Engineer: The target is a VOC family protein from Bacteroidales.

Target sequence: MRKINHIGIPVQQPVPGEVYNEGMKVYLTDFAQSPNKIEFLRFDKDSWMPEKIQKLAHIAYEVDDLDKELENAKVLLPKTVVNESLTIAFIEEEGIALELMQFN

Starting minibinder sequence: SGELEEEEIRKLLEFLEAVLQMVEFFLKHGLEDMFESEAEVIRFTRGLIRMNGYDIDFPDDITLEELAELLEELIEELR

Backbone model:
């Protein structure tokens, strides 16, 4: 089961309300404060994230079973531990990137 | 103290095993469309390790195969 978490939109210019995330080297807006669950992302030039990931708009879903979601998927980024509480992957459906999030 | 170290070791083991699975995916399936080079995967992996508060030393020109071997050795040392 997929539950929408946010929509990620990469930007090149500062957006009001962005806060720097030092670990990911990216400026992020708080999607919890967005009526449409939008997270704007402005990557620092020193970001260690792959360039293609930096350019992708994406829909992020919470999922119950990440391994199940990946069984027959077109995988863009395999299971990646983000922190103690979150593992993610990226897949492609309908020509767009989907982030799949499994919380601990 | 000893209980805290044991919990921290368990967290590190879980993290290292997850990183190894990611590296093994790239070794088995190639770089997919998201990574343009092995060097980009190495840079990404180093970023993940540091973001999680760990400092694991390996050269910038390490190969994915060598990184997998390093991770396997670290995991075995902690078990």
């Amino acid at each position: 089961m997929r539950k929408i978490n946010h929509i990620g939109i990469p930007v090149q210019q500062p957006v009001p309300g962005e806060v720097y995330n030092e670990g990911m080297k990216v400026y992020l807006t708080d999607f919890a404060q967005s009526p449409n669950k939008i997270e704007f992302l402005r990557f620092d030039k020193d970001s260690w994230m792959p360039e293609k990931i930096q350019k992708l708009a994406h829909i992020a879903y919470e999922v119950d079973d990440l391994d199940k979601e990946l069984e027959n998927a077109k995988v863009l980024l395999p299971k990646t531990v983000v922190n103690e509480s979150l593992t993610i992957a990226f897949i492609e459906e309908e020509g767009i990137a989907l982030e799949l999030m499994q919380f601990n | 103290s000893g209980e805290l170290e044991e919990e921290e070791i368990r967290k590190l083991l879980e993290f290292l095993e997850a990183v190894l699975q990611m590296v093994e995916f790239f070794l088995k399936h190639g770089l997919e469309d998201m990574f343009e080079s092995e060097a980009e995967v190495i840079r990404f992996t180093r970023g993940l390790i540091r973001m999680n508060g760990y400092d694991i030393d390996f050269p910038d020109d390490i190969t994915l195969e060598e990184l997998a071997e390093l991770l396997e050795e670290l995991i075995e040392e902690l078990r």

Analyst: All structures and binding outcomes here are computed predictions, not assay measurements.

Engineer: Does Q21E strengthen the binder's hold on the target?

Analyst: Yes, predicted binding strengthens. Q21, in the binder's first helix, only grazes target K79, whereas glutamate forms a salt bridge with it. That pairing of opposite charges probably explains the gain. This design becomes the reference, the best so far, on which the next mutation is made.

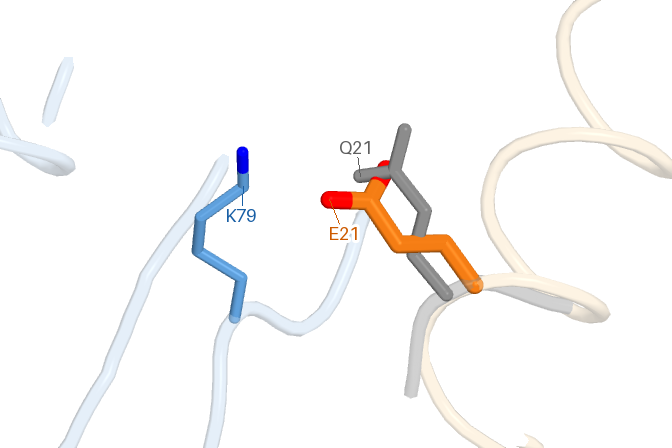
Q21E beside target K79, with the old side chain gray, the new one orange and the target residue blue. Throughout, dashed lines are the polar contacts of just the one model drawn; a bond that most other predictions lack is treated as absent in the text.

Engineer: Does the L48V design hold the target more tightly?

Analyst: Seemingly yes; its modelled grip is far tighter. Both side chains, on the second helix, rest against target W48 and T80. Meanwhile, binder N52 moves its hydrogen bond from the backbone of target V82 to that of V81, and binder A18 loses contact with V81. The shorter valine may let the helix settle better. L48V joins Q21E in the reference.

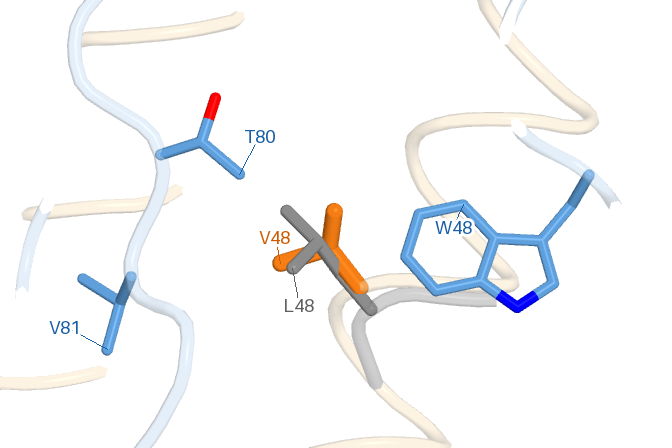
L48V with target W48, T80 and V81.

Engineer: How would binding shift with M51F?

Analyst: It would likely weaken greatly. M51, on the second helix, nestles among target G23, M24, W48 and V82. With phenylalanine, no reliable bound arrangement is predicted. A rigid ring may not fit where flexible methionine does.

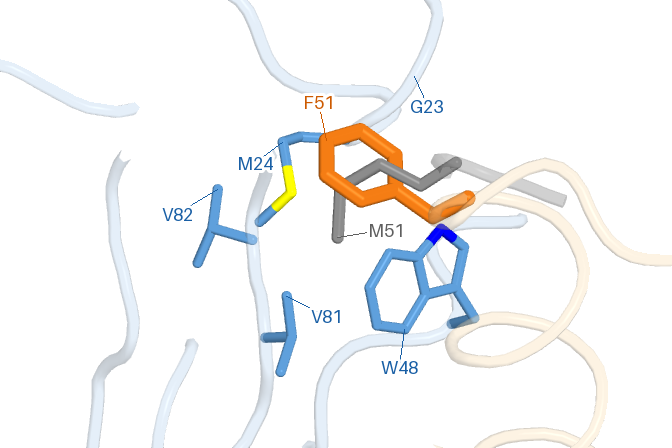
M51F with target G23, M24, W48, V81 and V82.

Engineer: What consequence does F44I have?

Analyst: Predicted binding becomes far weaker. F44 reaches from the second helix to target W48, M49, P50, L77 and T80. The isoleucine design cannot be placed with confidence, perhaps because a smaller, branched side chain cannot span that hydrophobic patch.

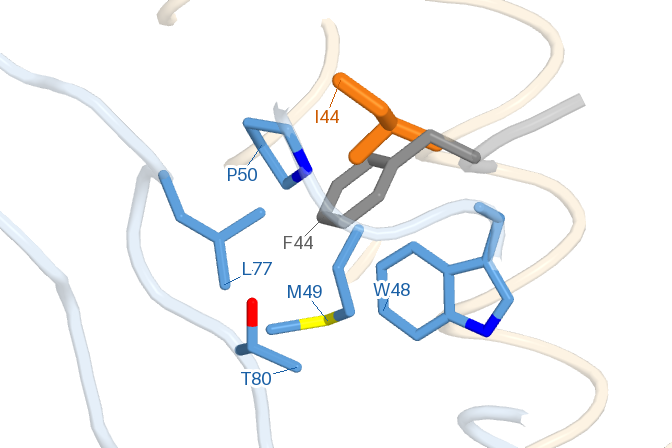
F44I with target W48, M49, P50, L77 and T80.

Engineer: Is E36P a favourable change?

Analyst: No, it is predicted to be unfavourable. E36, in the loop between the binder's helices, brushes target K52. Proline makes no lasting contact, and binder E40 stops resting on target P50. Proline's restricted backbone may reshape the loop and disturb the adjoining helix.

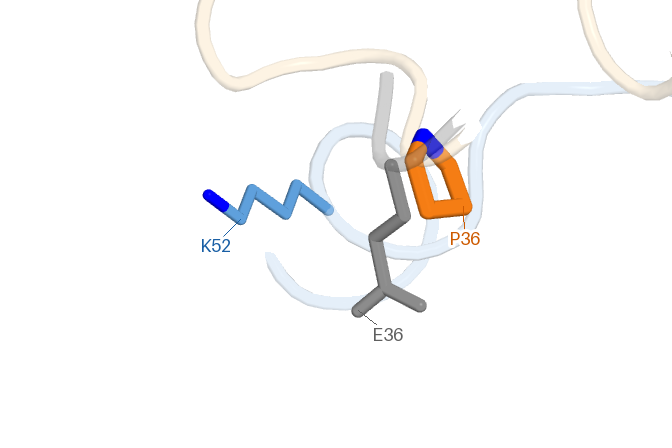
E36P beside target K52.

Engineer: Does M34A strengthen binding?

Analyst: No, computed binding stays about the same. M34, in that same loop, lies against target K52, I53 and L76, while alanine reaches only I53. The extra contacts apparently add little. The reference keeps methionine.

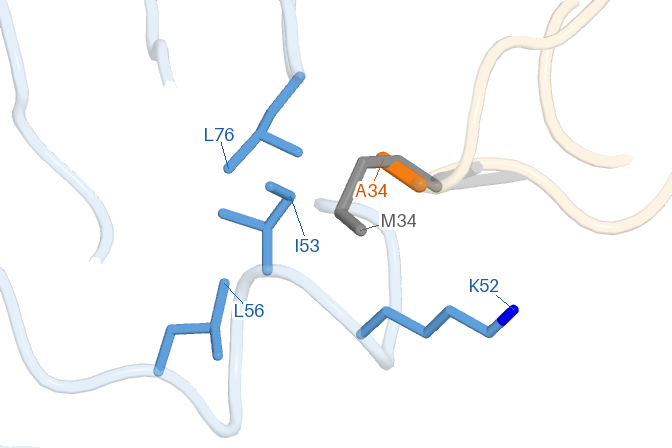
M34A with target K52, I53, L56 and L76.

Engineer: Does the I49P design grip more tightly?

Analyst: Seemingly not; its predicted grip loosens sharply. Binder I49 has no persistent target contact, yet proline leaves the complex uncertain. The likely cause lies within the binder: proline lacks the backbone amide hydrogen that helical hydrogen bonding needs, and could distort the second helix.

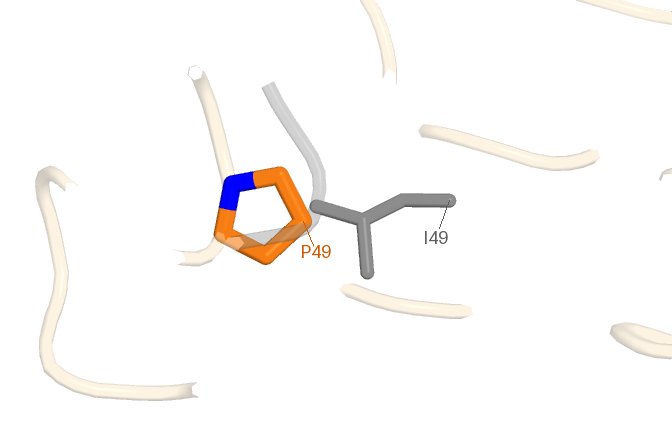
I49P, with no target residue near enough to draw.

Engineer: How would binding shift if the binder took on F44L?

Analyst: It would probably weaken greatly. Where phenylalanine covers the patch around target W48, P50 and L77, leucine yields no dependable pose. Together with F44I, this suggests that hydrophobicity alone is insufficient and the ring's size and flatness matter.

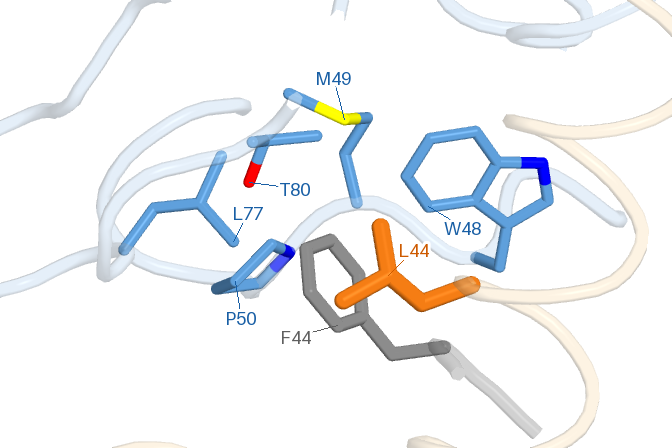
F44L with target W48, M49, P50, L77 and T80.

Engineer: What does F25P do to binding?

Analyst: Modelled binding becomes much weaker. F25, on the first helix, sits against target V75 and P78; proline keeps neither contact, and the binder shifts. Binder K11 loses its salt bridge to target E84, and binder F15 leaves target V81. Binder M34 now meets target E92, binder V48 meets target L77 and P78, and binder E21 escapes the like charge of target D67, but these do not compensate. Both the lost ring and a disturbed helix could contribute.

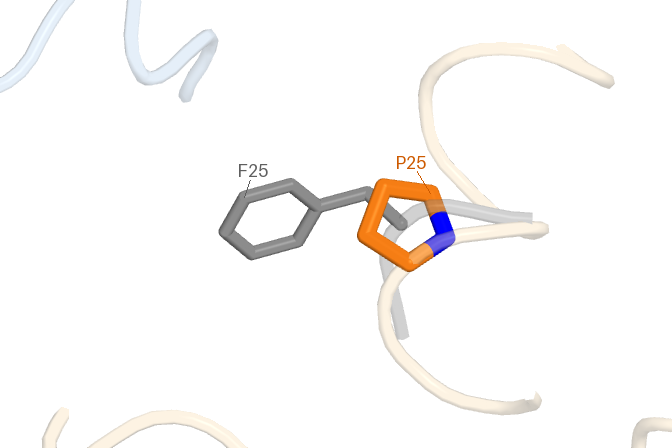
F25P, with the old binder laid onto the new pose and no target residue near enough to draw.

Engineer: Could you say whether M34W is favourable?

Analyst: It is strongly unfavourable in the prediction. Methionine fits against target K52, I53 and L76, but tryptophan gives no trustworthy placement. Since alanine is tolerated, excess bulk is a plausible cause.

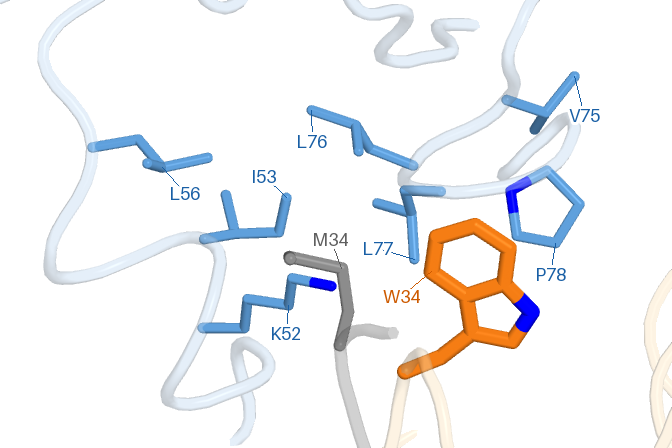
M34W with target residues including K52, I53, L76 and L77.

Engineer: Does E40I strengthen binding?

Analyst: No, expected binding gets far weaker. E40, on the second helix, leans on target P50 and hydrogen-bonds to the backbone of target E51. Isoleucine's side chain cannot make that bond, which may explain the loss, though its pose is too uncertain to tell.

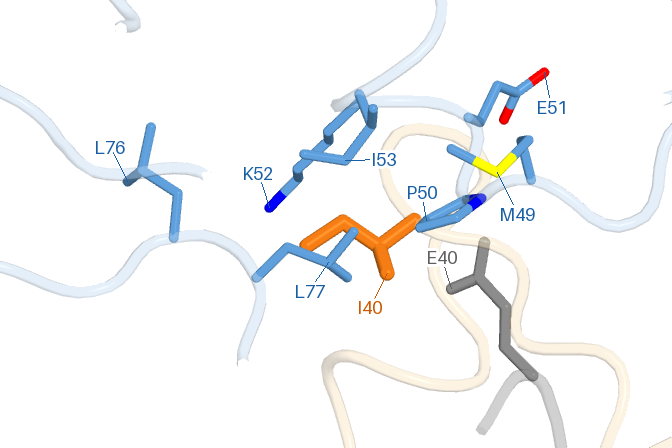
E40I laid onto the earlier design's pose, with target residues including P50, E51 and K52.

Engineer: Does the M51L design hold on more tightly?

Analyst: Seemingly not; its computed grip is far looser. Leucine touches the same target residues as methionine, G23, M24, W48 and V82, so the contacts do not explain the drop. Its branched shape may fit them less well.

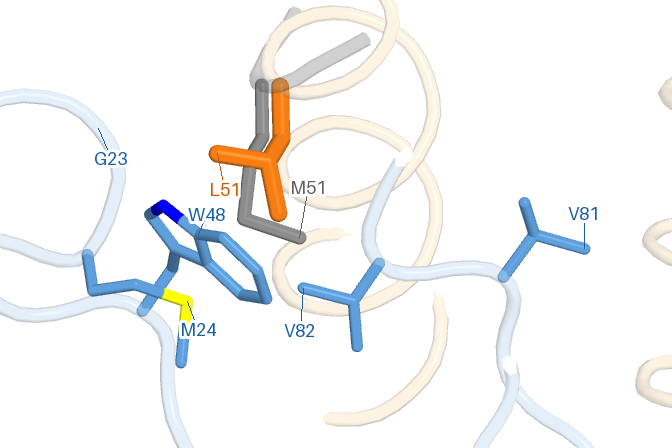
M51L with target G23, M24, W48, V81 and V82.

Engineer: How would binding shift with E14R?

Analyst: It would probably strengthen. Neither side chain at this first-helix position touches the target consistently, so contacts offer no explanation. Reversing the charge might ease repulsion within this acidic binder or improve longer-range electrostatics with the target. E14R joins Q21E and L48V in the reference.

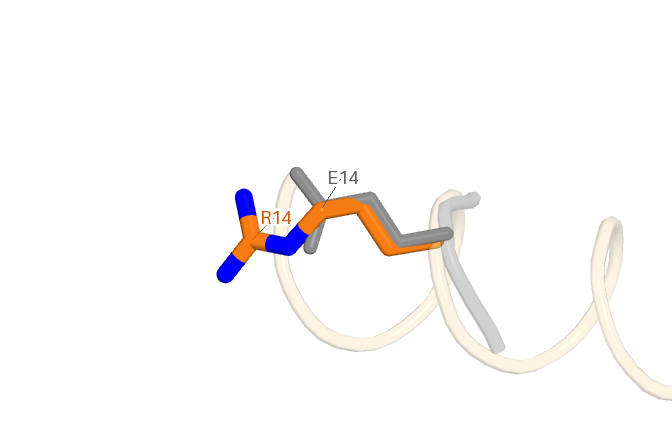
E14R, with no target residue near enough to draw.

Engineer: What consequence does M51V have?

Analyst: Predicted binding becomes far weaker, with no convincing bound structure. Valine is probably too short and branched to follow methionine in among target G23, M24, W48 and V82.

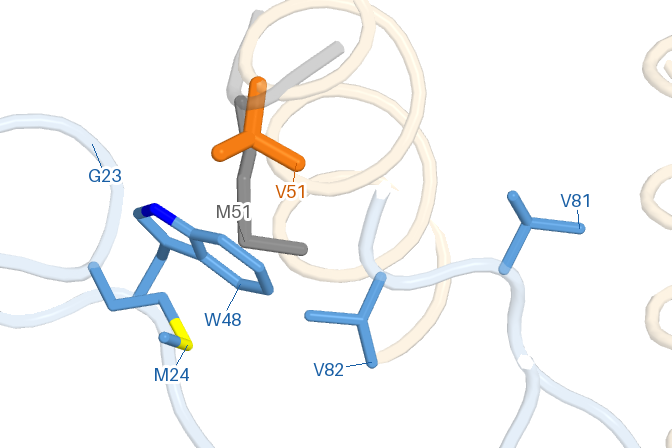
M51V with target G23, M24, W48, V81 and V82.

Engineer: Is M34E favourable for binding?

Analyst: No, it is modelled as unfavourable. Glutamate keeps methionine's contacts with target I53 and L76 but loses K52. Alanine also loses K52 without a clear cost, so the likelier problem is a charge placed against hydrophobic side chains.

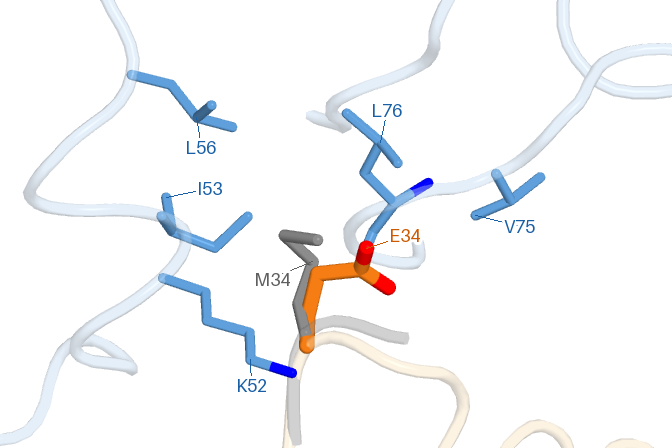
M34E with target K52, I53, L56, V75 and L76.

Engineer: Does M51I strengthen binding?

Analyst: No, predicted binding falls steeply, and the binder's position becomes uncertain. Isoleucine is close to methionine in size but branches next to the backbone. Taken with the other substitutions here, this suggests that the recess formed by target G23, M24, W48 and V82 suits a long, flexible, unbranched chain.

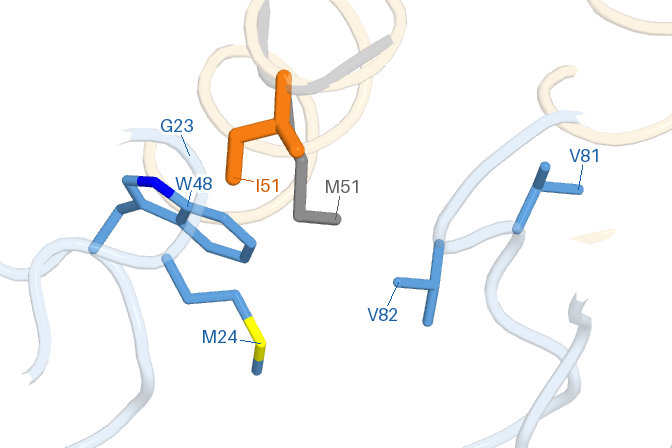
M51I laid onto the earlier design's pose, with target G23, M24, W48, V81 and V82.

Engineer: Which design ranks best overall?

Analyst: The one carrying E14R, Q21E and L48V. It is predicted to bind far better than the start, with a confidently modelled interface.

Final sequence: SGELEEEEIRKLLRFLEAVLEMVEFFLKHGLEDMFESEAEVIRFTRGVIRMNGYDIDFPDDITLEELAELLEELIEELR

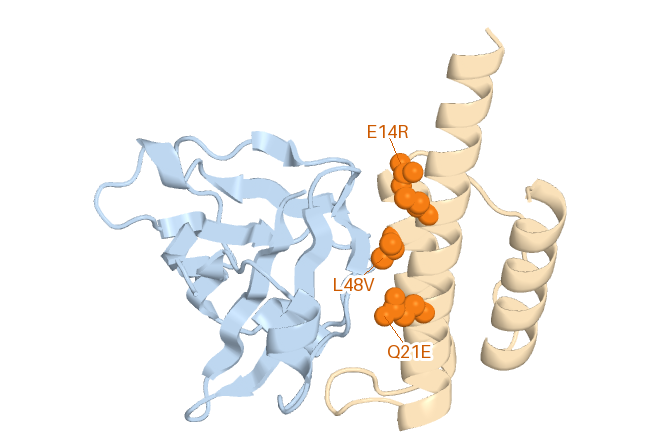
The whole final complex, with the target pale blue, the binder pale orange and the side chains that differ from the start as orange spheres.

Engineer: What does this target want from a binder?

Analyst: The predictions favour a closely fitted hydrophobic face on the second helix, gathered around target W48: an aromatic ring at binder position 44, compact valine over leucine at 48, and methionine at 51. On the first helix, they favour keeping F25 against target V75 and P78, though only proline is compared with it.

Around that core, they favour glutamate at binder position 21 to pair with target K79, glutamate at 40 to reach the backbone of target E51, and arginine over glutamate at 14, without direct contact. Binder position 34 accepts methionine or alanine.

They argue against tryptophan or glutamate at binder position 34, aliphatic replacements at 44, branched or aromatic side chains at 51, isoleucine at 40, and proline at 25, 36 or 49.